Student: The target is a DUF3861 domain-containing protein from Pseudomonadota: MKQHRYQITVEHLADAHGNPSTHAEPLRFEAGNHDDILAIAGRMRSRGEFPPDTANALAVGLKLFSEVMLENRGHPLFVDFAPHFRAFMQHLKNGAQRSGADATAAEAAPGSDPQ

The starting minibinder is: SNEKVDEFVEEADRSDSPKLKAAARELKSVVDQLEEEPSEELIRQADEAWQRIGEVDPYLSIKVTWFLFLFLASLN

The predicted pose of the binder on its target:
Amino acid sequence: MKQHRYQITVEHLADAHGNPSTHAEPLRFEAGNHDDILAIAGRMRSRGEFPPDTANALAVGLKLFSEVMLENRGHPLFVDFAPHFRAFMQHLKNGAQRSGADATAAEAAPGSDPQ
Amino acid sequence: SNEKVDEFVEEADRSDSPKLKAAARELKSVVDQLEEEPSEELIRQADEAWQRIGEVDPYLSIKVTWFLFLFLASLN
């Protein structure tokens, strides 16, 4: 099984009112992933579509979610969702902008297919 | 050859779908050619292979999408 191995840590710093956290311990767990999440986050940041921490959150969130979906494809939560997630990923792959790097791909996929 | 794309072909071969098997092999052929010499036409062919994979197996196509997200960026 060719998966990258990660420890995921979620530390609560403050509540929605700005009060210091009352959680004594962060959430920690191991997750496998078919891809290098750090490389994907770096690529997401380099596209410049979002502030860096927004790009990081999107990359990590999508990779963790997609791996759970891929490992549980028969689960009622995911049965009919995969085509919609794929459509979202198509927009992400093509980029909203014709960056110099992907200008050709963006031109070959006209904007008449808004999935 | 690209190890990730070889894995996609192996996964497609475990299916009962001749269409999926053919599309995965087309993707492999196009990726192999892109690694030798990038071109706009080959990038379009990779997208077409990706679309055909998704018509049969959206889960495999999601794996291919993440691969292409990094791979196509590396060609620039």
């Amino acid at each position: 099984m060719k998966q990258h191995r990660y420890q995921i840590t979620v530390e609560h710093l403050a509540d929605a009112h700005g009060n210091p956290s009352t959680h004594a311990e962060p959430l920690r767990f191991e997750a496998g992933n078919h891809d290098d999440i750090l490389a994907i986050a770096g690529r997401m940041r380099s596209r410049g579509e979002f502030p860096p921490d927004t790009a990081n959150a999107l990359a990590v969130g999508l990779k963790l979610f997609s791996e759970v979906m891929l490992e549980n494809r028969g689960h009622p939560l995911f049965v009919d969702f995969a085509p919609h997630f794929r459509a979202f990923m198509q927009h992400l792959k093509n980029g909203a902008q014709r960056s110099g790097a992907d200008a050709t791909a963006a031109e070959a996929a006209p904007g008449s297919d808004p999935q | 050859s690209n190890e990730k794309v070889d894995e996609f072909v192996e996964e497609a071969d475990r299916s009962d779908s001749p269409k999926l098997k053919a599309a995965a092999r087309e993707l492999k052929s196009v990726v192999d050619q892109l690694e030798e010499e990038p071109s706009e036409e080959l990038i379009r062919q990779a997208d077409e292979a990706w679309q055909r994979i998704g018509e049969v197996d959206p889960y495999l196509s999601i794996k291919v999408t993440w691969f292409l997200f990094l791979f196509l960026a590396s060609l620039n």

Tutor: None of these binders has been made or tested, so all structures and outcomes are predictions.

Student: What does the first trial, Asn76Gly, do?

Tutor: It is predicted to be harmless. Neither residue keeps a lasting hold on the target from this loop at the binder's end. The starting design remains the template, the best design so far, which takes up a change only when it helps.

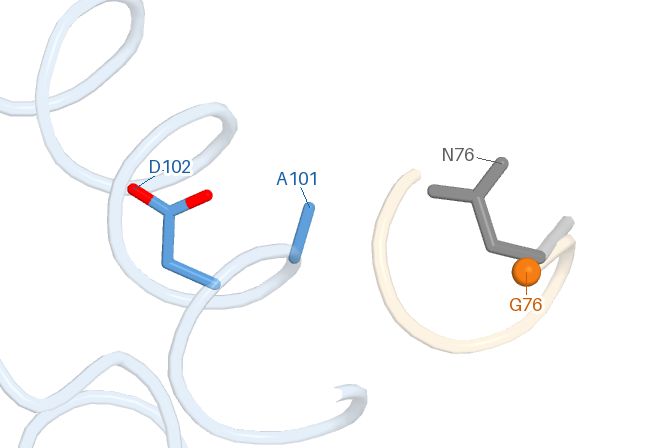
Asn76Gly, with the old side chain in gray, the new residue in orange, and target Ala101 and Asp102 in blue. Each close-up shows one of several predicted models, with close polar atoms joined by dashes; some don't hold up in repeat predictions, and the text doesn't count them.

Student: What about Gln51Tyr, in helix 3?

Tutor: Predicted binding is about the same. Glutamine only grazes target Arg86 and Gln90, and the tyrosine variant's backbone hydrogen bond with Arg86 brings no evident benefit.

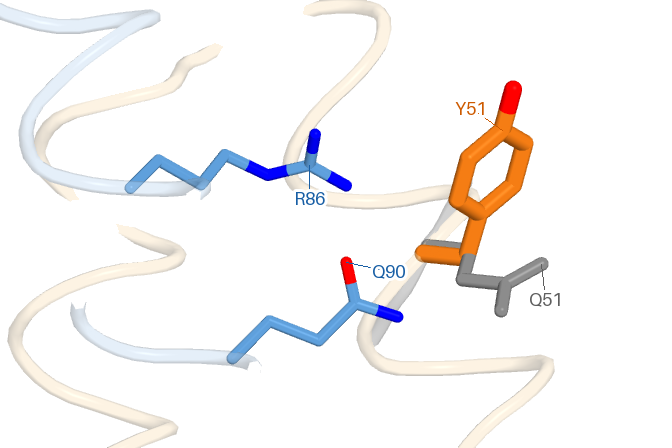
Gln51Tyr beside target Arg86 and Gln90.

Student: And Asp47Lys in helix 3, together with Phe69Trp in helix 4?

Tutor: That pair is predicted to be harmful. In the template, Asp47 forms a salt bridge with target Lys93, and Phe69 rests against target Ile40, Arg43, Met44 and Arg47. The variant cannot be placed reliably on the target, so charge repulsion and crowding by the larger ring are only guesses.

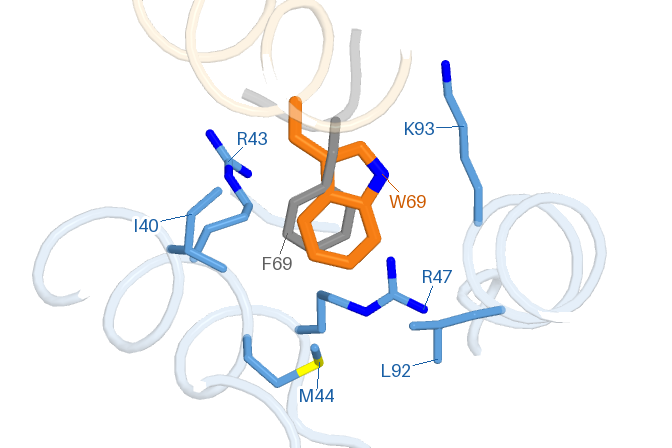
Phe69Trp among target Ile40, Arg43, Met44 and Arg47.

Student: How does Glu40His, in helix 3, fare?

Tutor: It makes no real difference to predicted binding. Neither side chain engages the target consistently.

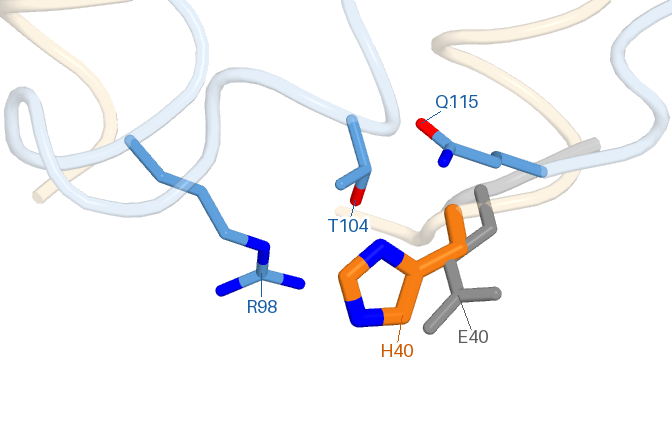
Glu40His with target Arg98, Thr104 and Gln115.

Student: What happens with Trp50Glu, further along that helix?

Tutor: This design is predicted to bind more tightly and becomes the template. Tryptophan lies against target Arg86, Gln90 and Lys93, whereas glutamate hydrogen-bonds to Gln90 and forms a salt bridge with Lys93. Binder Thr65 also gains a hydrogen bond to target Gln90, though binder Pro58 loses touch with target Pro83. This polar, positive patch probably suits an acid better than a large ring.

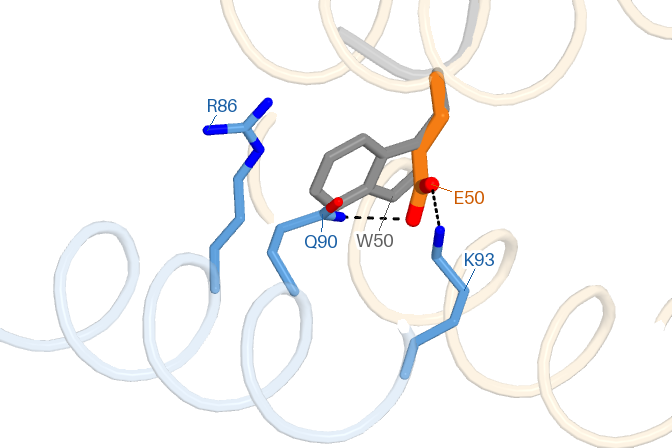
Trp50Glu facing target Arg86, Gln90 and Lys93.

Student: What about Glu50Phe, with Lys63Leu in helix 4?

Tutor: Together they are predicted to be harmful. Phenylalanine trades the polar bonds to target Gln90 and Lys93 for simple packing. Leucine keeps lysine's contact with target Leu70 and adds Met1 and His34, but binder Glu11 and Asp57 lose their salt bridges to target Arg73. The lost polar bonds may outweigh the added packing, though neither change can be blamed alone.

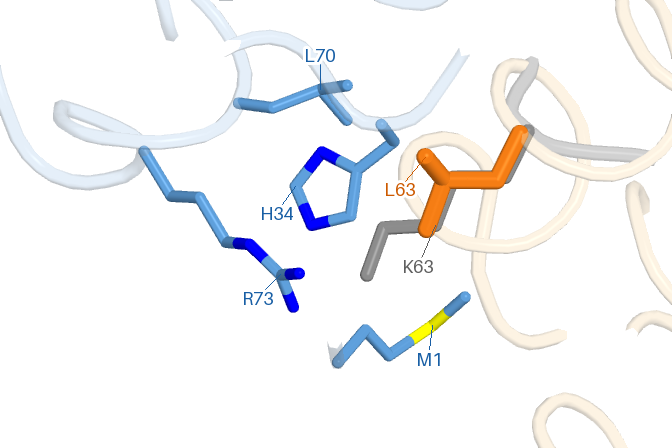
Lys63Leu with target Met1, His34, Leu70 and Arg73.

Student: And Lys63Gln with Thr65Ile, both in helix 4?

Tutor: The pair is predicted to be helpful, and both join the template. Glutamine still touches target Leu70, without holding a positive charge near target Arg73. Isoleucine gives up threonine's hydrogen bond to target Gln90 and lies along Met89, Gln90 and Lys93. Binder Glu50 switches its salt bridge from target Lys93 to Arg86, and binder Gln51 loses hydrogen bonds. Less repulsion, better packing or both could explain the gain.

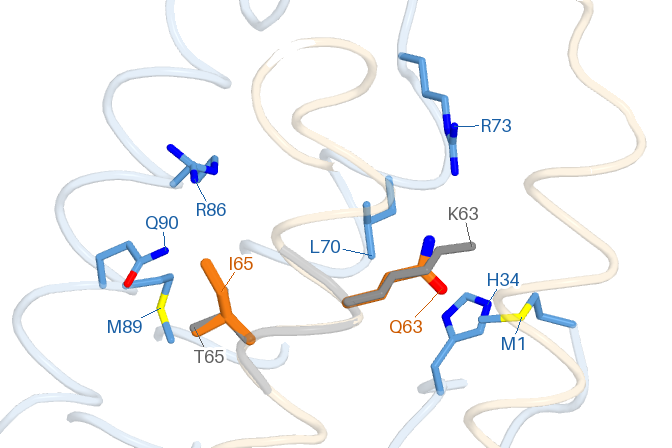
Thr65Ile and Lys63Gln with target Leu70, Arg73, Met89 and Gln90.

Student: What does Ile62Tyr do in the same helix?

Tutor: The variant is predicted to bind more weakly. Isoleucine sits against target Phe85 and Arg86, while tyrosine keeps Phe85 but exchanges Arg86 for Met69 and Leu70. Its bulk or its hydroxyl may fit poorly in this largely nonpolar spot.

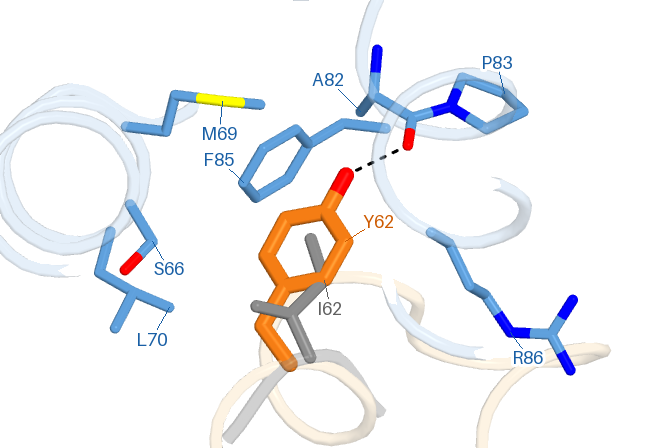
Ile62Tyr among target Met69, Leu70, Phe85 and Arg86.

Student: And Trp66Phe, a turn further on?

Tutor: That is predicted to be harmless. Phenylalanine loses the contact with target Ile40 and the hydrogen bond to Ser66, but still meets target Leu62, Lys63 and Met89. That aromatic packing seems to be enough.

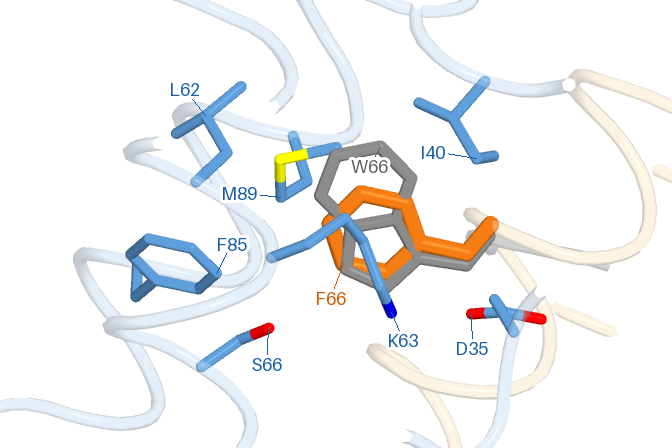
Trp66Phe with target Ile40, Leu62, Lys63, Ser66 and Met89.

Student: What comes of Tyr59Glu plus Phe69Val, both in helix 4?

Tutor: This design is predicted to bind far more weakly. Tyrosine nestles against target Met69, Leu70, Arg73 and Ala82 and hydrogen-bonds to the Arg73 backbone. Glutamate gains a salt bridge to Arg73 but loses that hydrogen bond, Met69 and Leu70. Valine abandons target Ile40, Arg43, Met44 and Arg47, keeping only Lys93. Either loss of packing could be responsible.

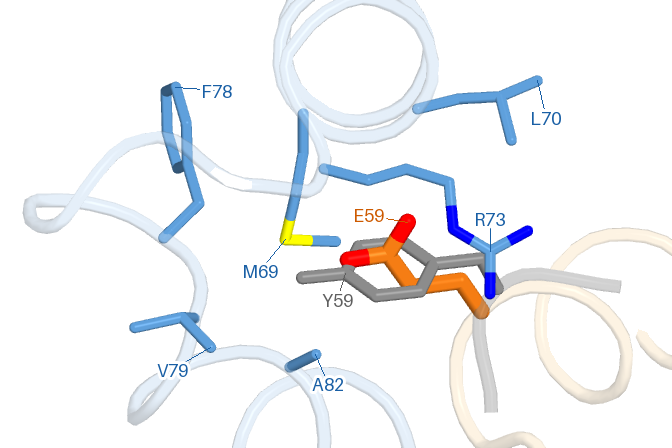
Tyr59Glu with target Met69, Leu70, Arg73 and Ala82.

Student: How about Phe69Ile alone?

Tutor: Predicted binding holds about level. Like valine, isoleucine retains only target Lys93, so the ring's other contacts appear dispensable. That points toward Tyr59Glu in the previous trial, without proving it.

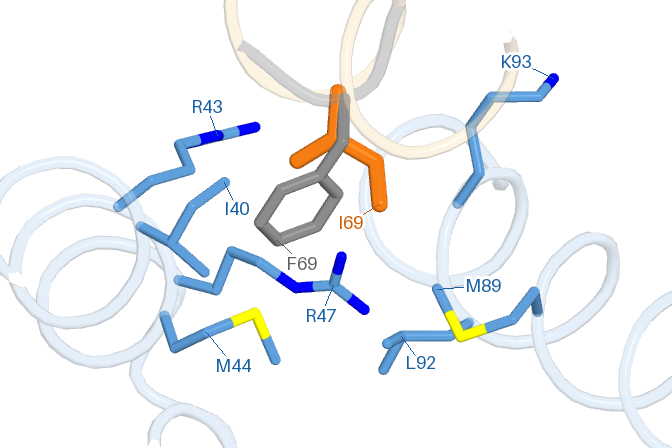
Phe69Ile with target Ile40, Arg43, Met44, Arg47 and Lys93.

Student: And Tyr59Lys?

Tutor: It is predicted to be very harmful. Lysine touches target Leu70 and Arg73 but loses Met69, Ala82 and the backbone hydrogen bond, and some contacts elsewhere go too. Designs with either charge here fare badly, which suggests that the ring's fit is what matters.

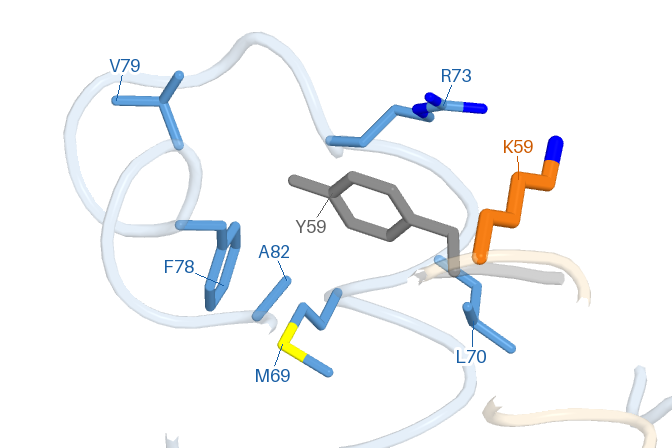
Tyr59Lys with target Met69, Leu70, Arg73 and Ala82.

Student: What about Pro58Val, at the start of helix 4?

Tutor: The change is predicted to be helpful and enters the template. Valine keeps proline's contact with target Ala82 and also reaches Arg86. That may be the benefit, but the contacts explain it only partly, since binder Asp57 loses its salt bridge to target Arg73 and binder Ser61 its packing against Arg86.

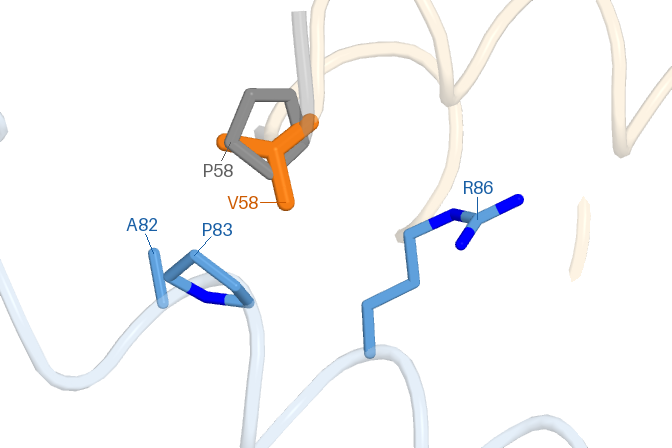
Pro58Val beside target Ala82, Pro83 and Arg86.

Student: What does Lys4Gln do in helix 1?

Tutor: It is predicted to be harmless, so the template stands. Both residues hydrogen-bond to the backbone of target His34, and a hydrogen bond to target Asp35 apparently substitutes for lysine's salt bridge.

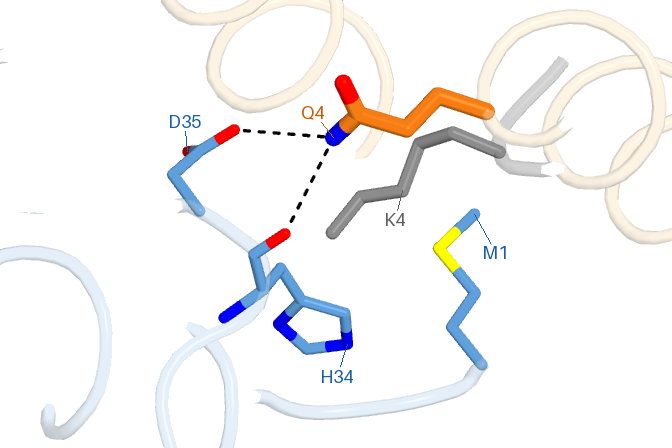
Lys4Gln with target Met1, His34 and Asp35.

Student: And Ile65Glu?

Tutor: Weaker binding is predicted. Glutamate keeps isoleucine's contacts with target Met89, Gln90 and Lys93, and even adds a salt bridge to Lys93. Partly burying a charge beside the methionine probably costs more than the bridge repays.

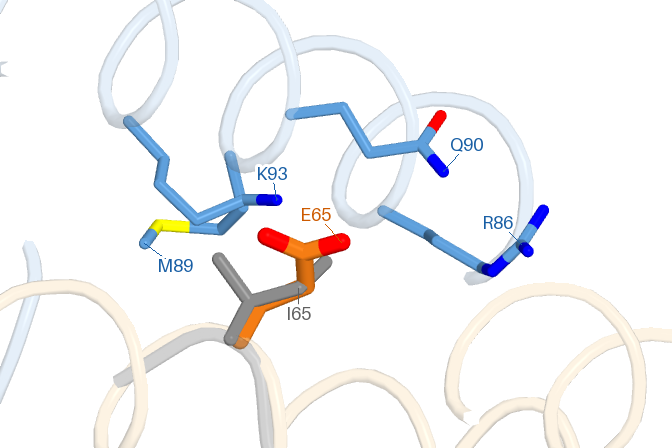
Ile65Glu with target Met89, Gln90 and Lys93.

Student: How does Trp66Arg turn out?

Tutor: That variant is predicted to bind much more weakly. Arginine keeps the hydrogen bond to target Ser66 and forms salt bridges with Asp35 and Glu67. However, it loses the packing against target Ile40, Leu62, Lys63 and Met89, and brings its charge near that lysine. Since phenylalanine is tolerated, the site seems to need a nonpolar ring.

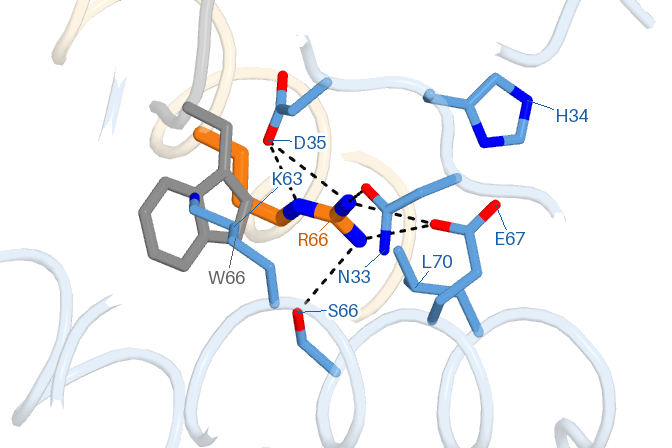
Trp66Arg with target Asp35, Lys63, Ser66 and Glu67.

Student: What about Gln51Asn?

Tutor: The predicted effect is neutral. Asparagine hydrogen-bonds to target Gln90, which glutamine only brushes, but as with tyrosine, a new bond from here seems to count for little.

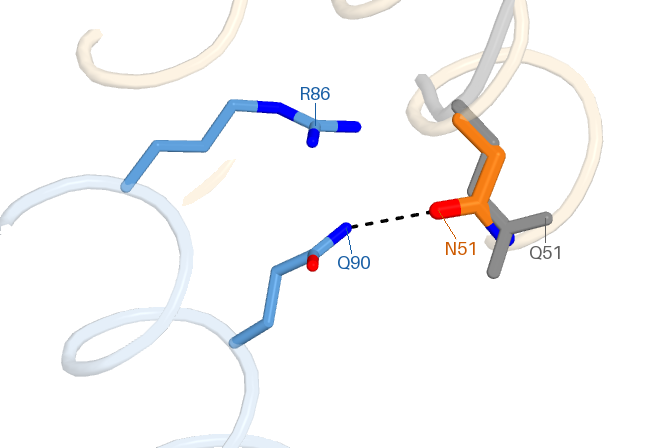
Gln51Asn beside target Arg86 and Gln90.

Student: And Asp47Gln, with Leu70Val in helix 4?

Tutor: The combination is predicted to be harmful. Glutamine loses the salt bridge to target Lys93, and the shorter valine keeps target Ile40 but misses Ala39. Binder Glu7, Phe8 and Gln63 also part from target Met1. Either change could account for the decline.

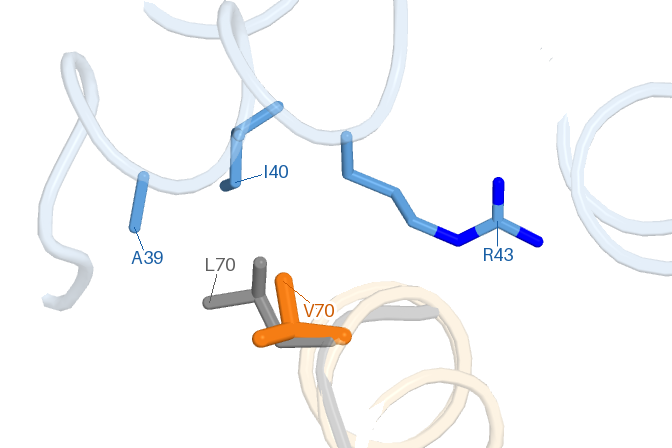
Leu70Val with target Ala39, Ile40 and Arg43.

Student: Which design is best overall?

Tutor: The template carrying Trp50Glu, Pro58Val, Lys63Gln and Thr65Ile. It is predicted to bind far more tightly than the start, with a confidently modelled interface: SNEKVDEFVEEADRSDSPKLKAAARELKSVVDQLEEEPSEELIRQADEAEQRIGEVDVYLSIQVIWFLFLFLASLN

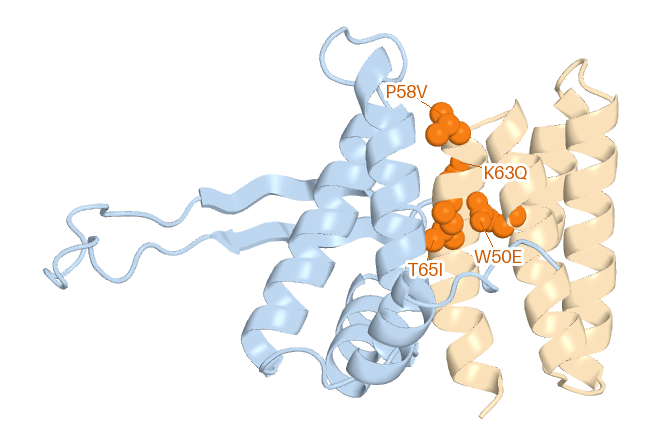
The final complex, with the target in pale blue, the binder in pale orange and the changed side chains as orange spheres.

Student: So what does this target want from a binder?

Tutor: The predictions favor a largely nonpolar face on binder helix 4. It has tyrosine at 59, against target Met69, Leu70, Arg73 and Ala82, and tryptophan or phenylalanine at 66, against target Leu62, Lys63 and Met89. Branched side chains surround them in the best design: Val58, Ile62, Ile65 and Leu70. Binder position 69 accepts phenylalanine or isoleucine.

Alongside that face, they favor glutamate at binder position 50, near target Arg86, Gln90 and Lys93. An acid at binder position 47 and neutral glutamine at 63 also look suitable, though their support, like that for binder Leu70, comes only from paired changes. The things to avoid are the charged replacements tried at binder positions 59, 65 and 66, and tyrosine at 62. A new salt bridge is not expected to make up for lost nonpolar packing at the heart of this interface.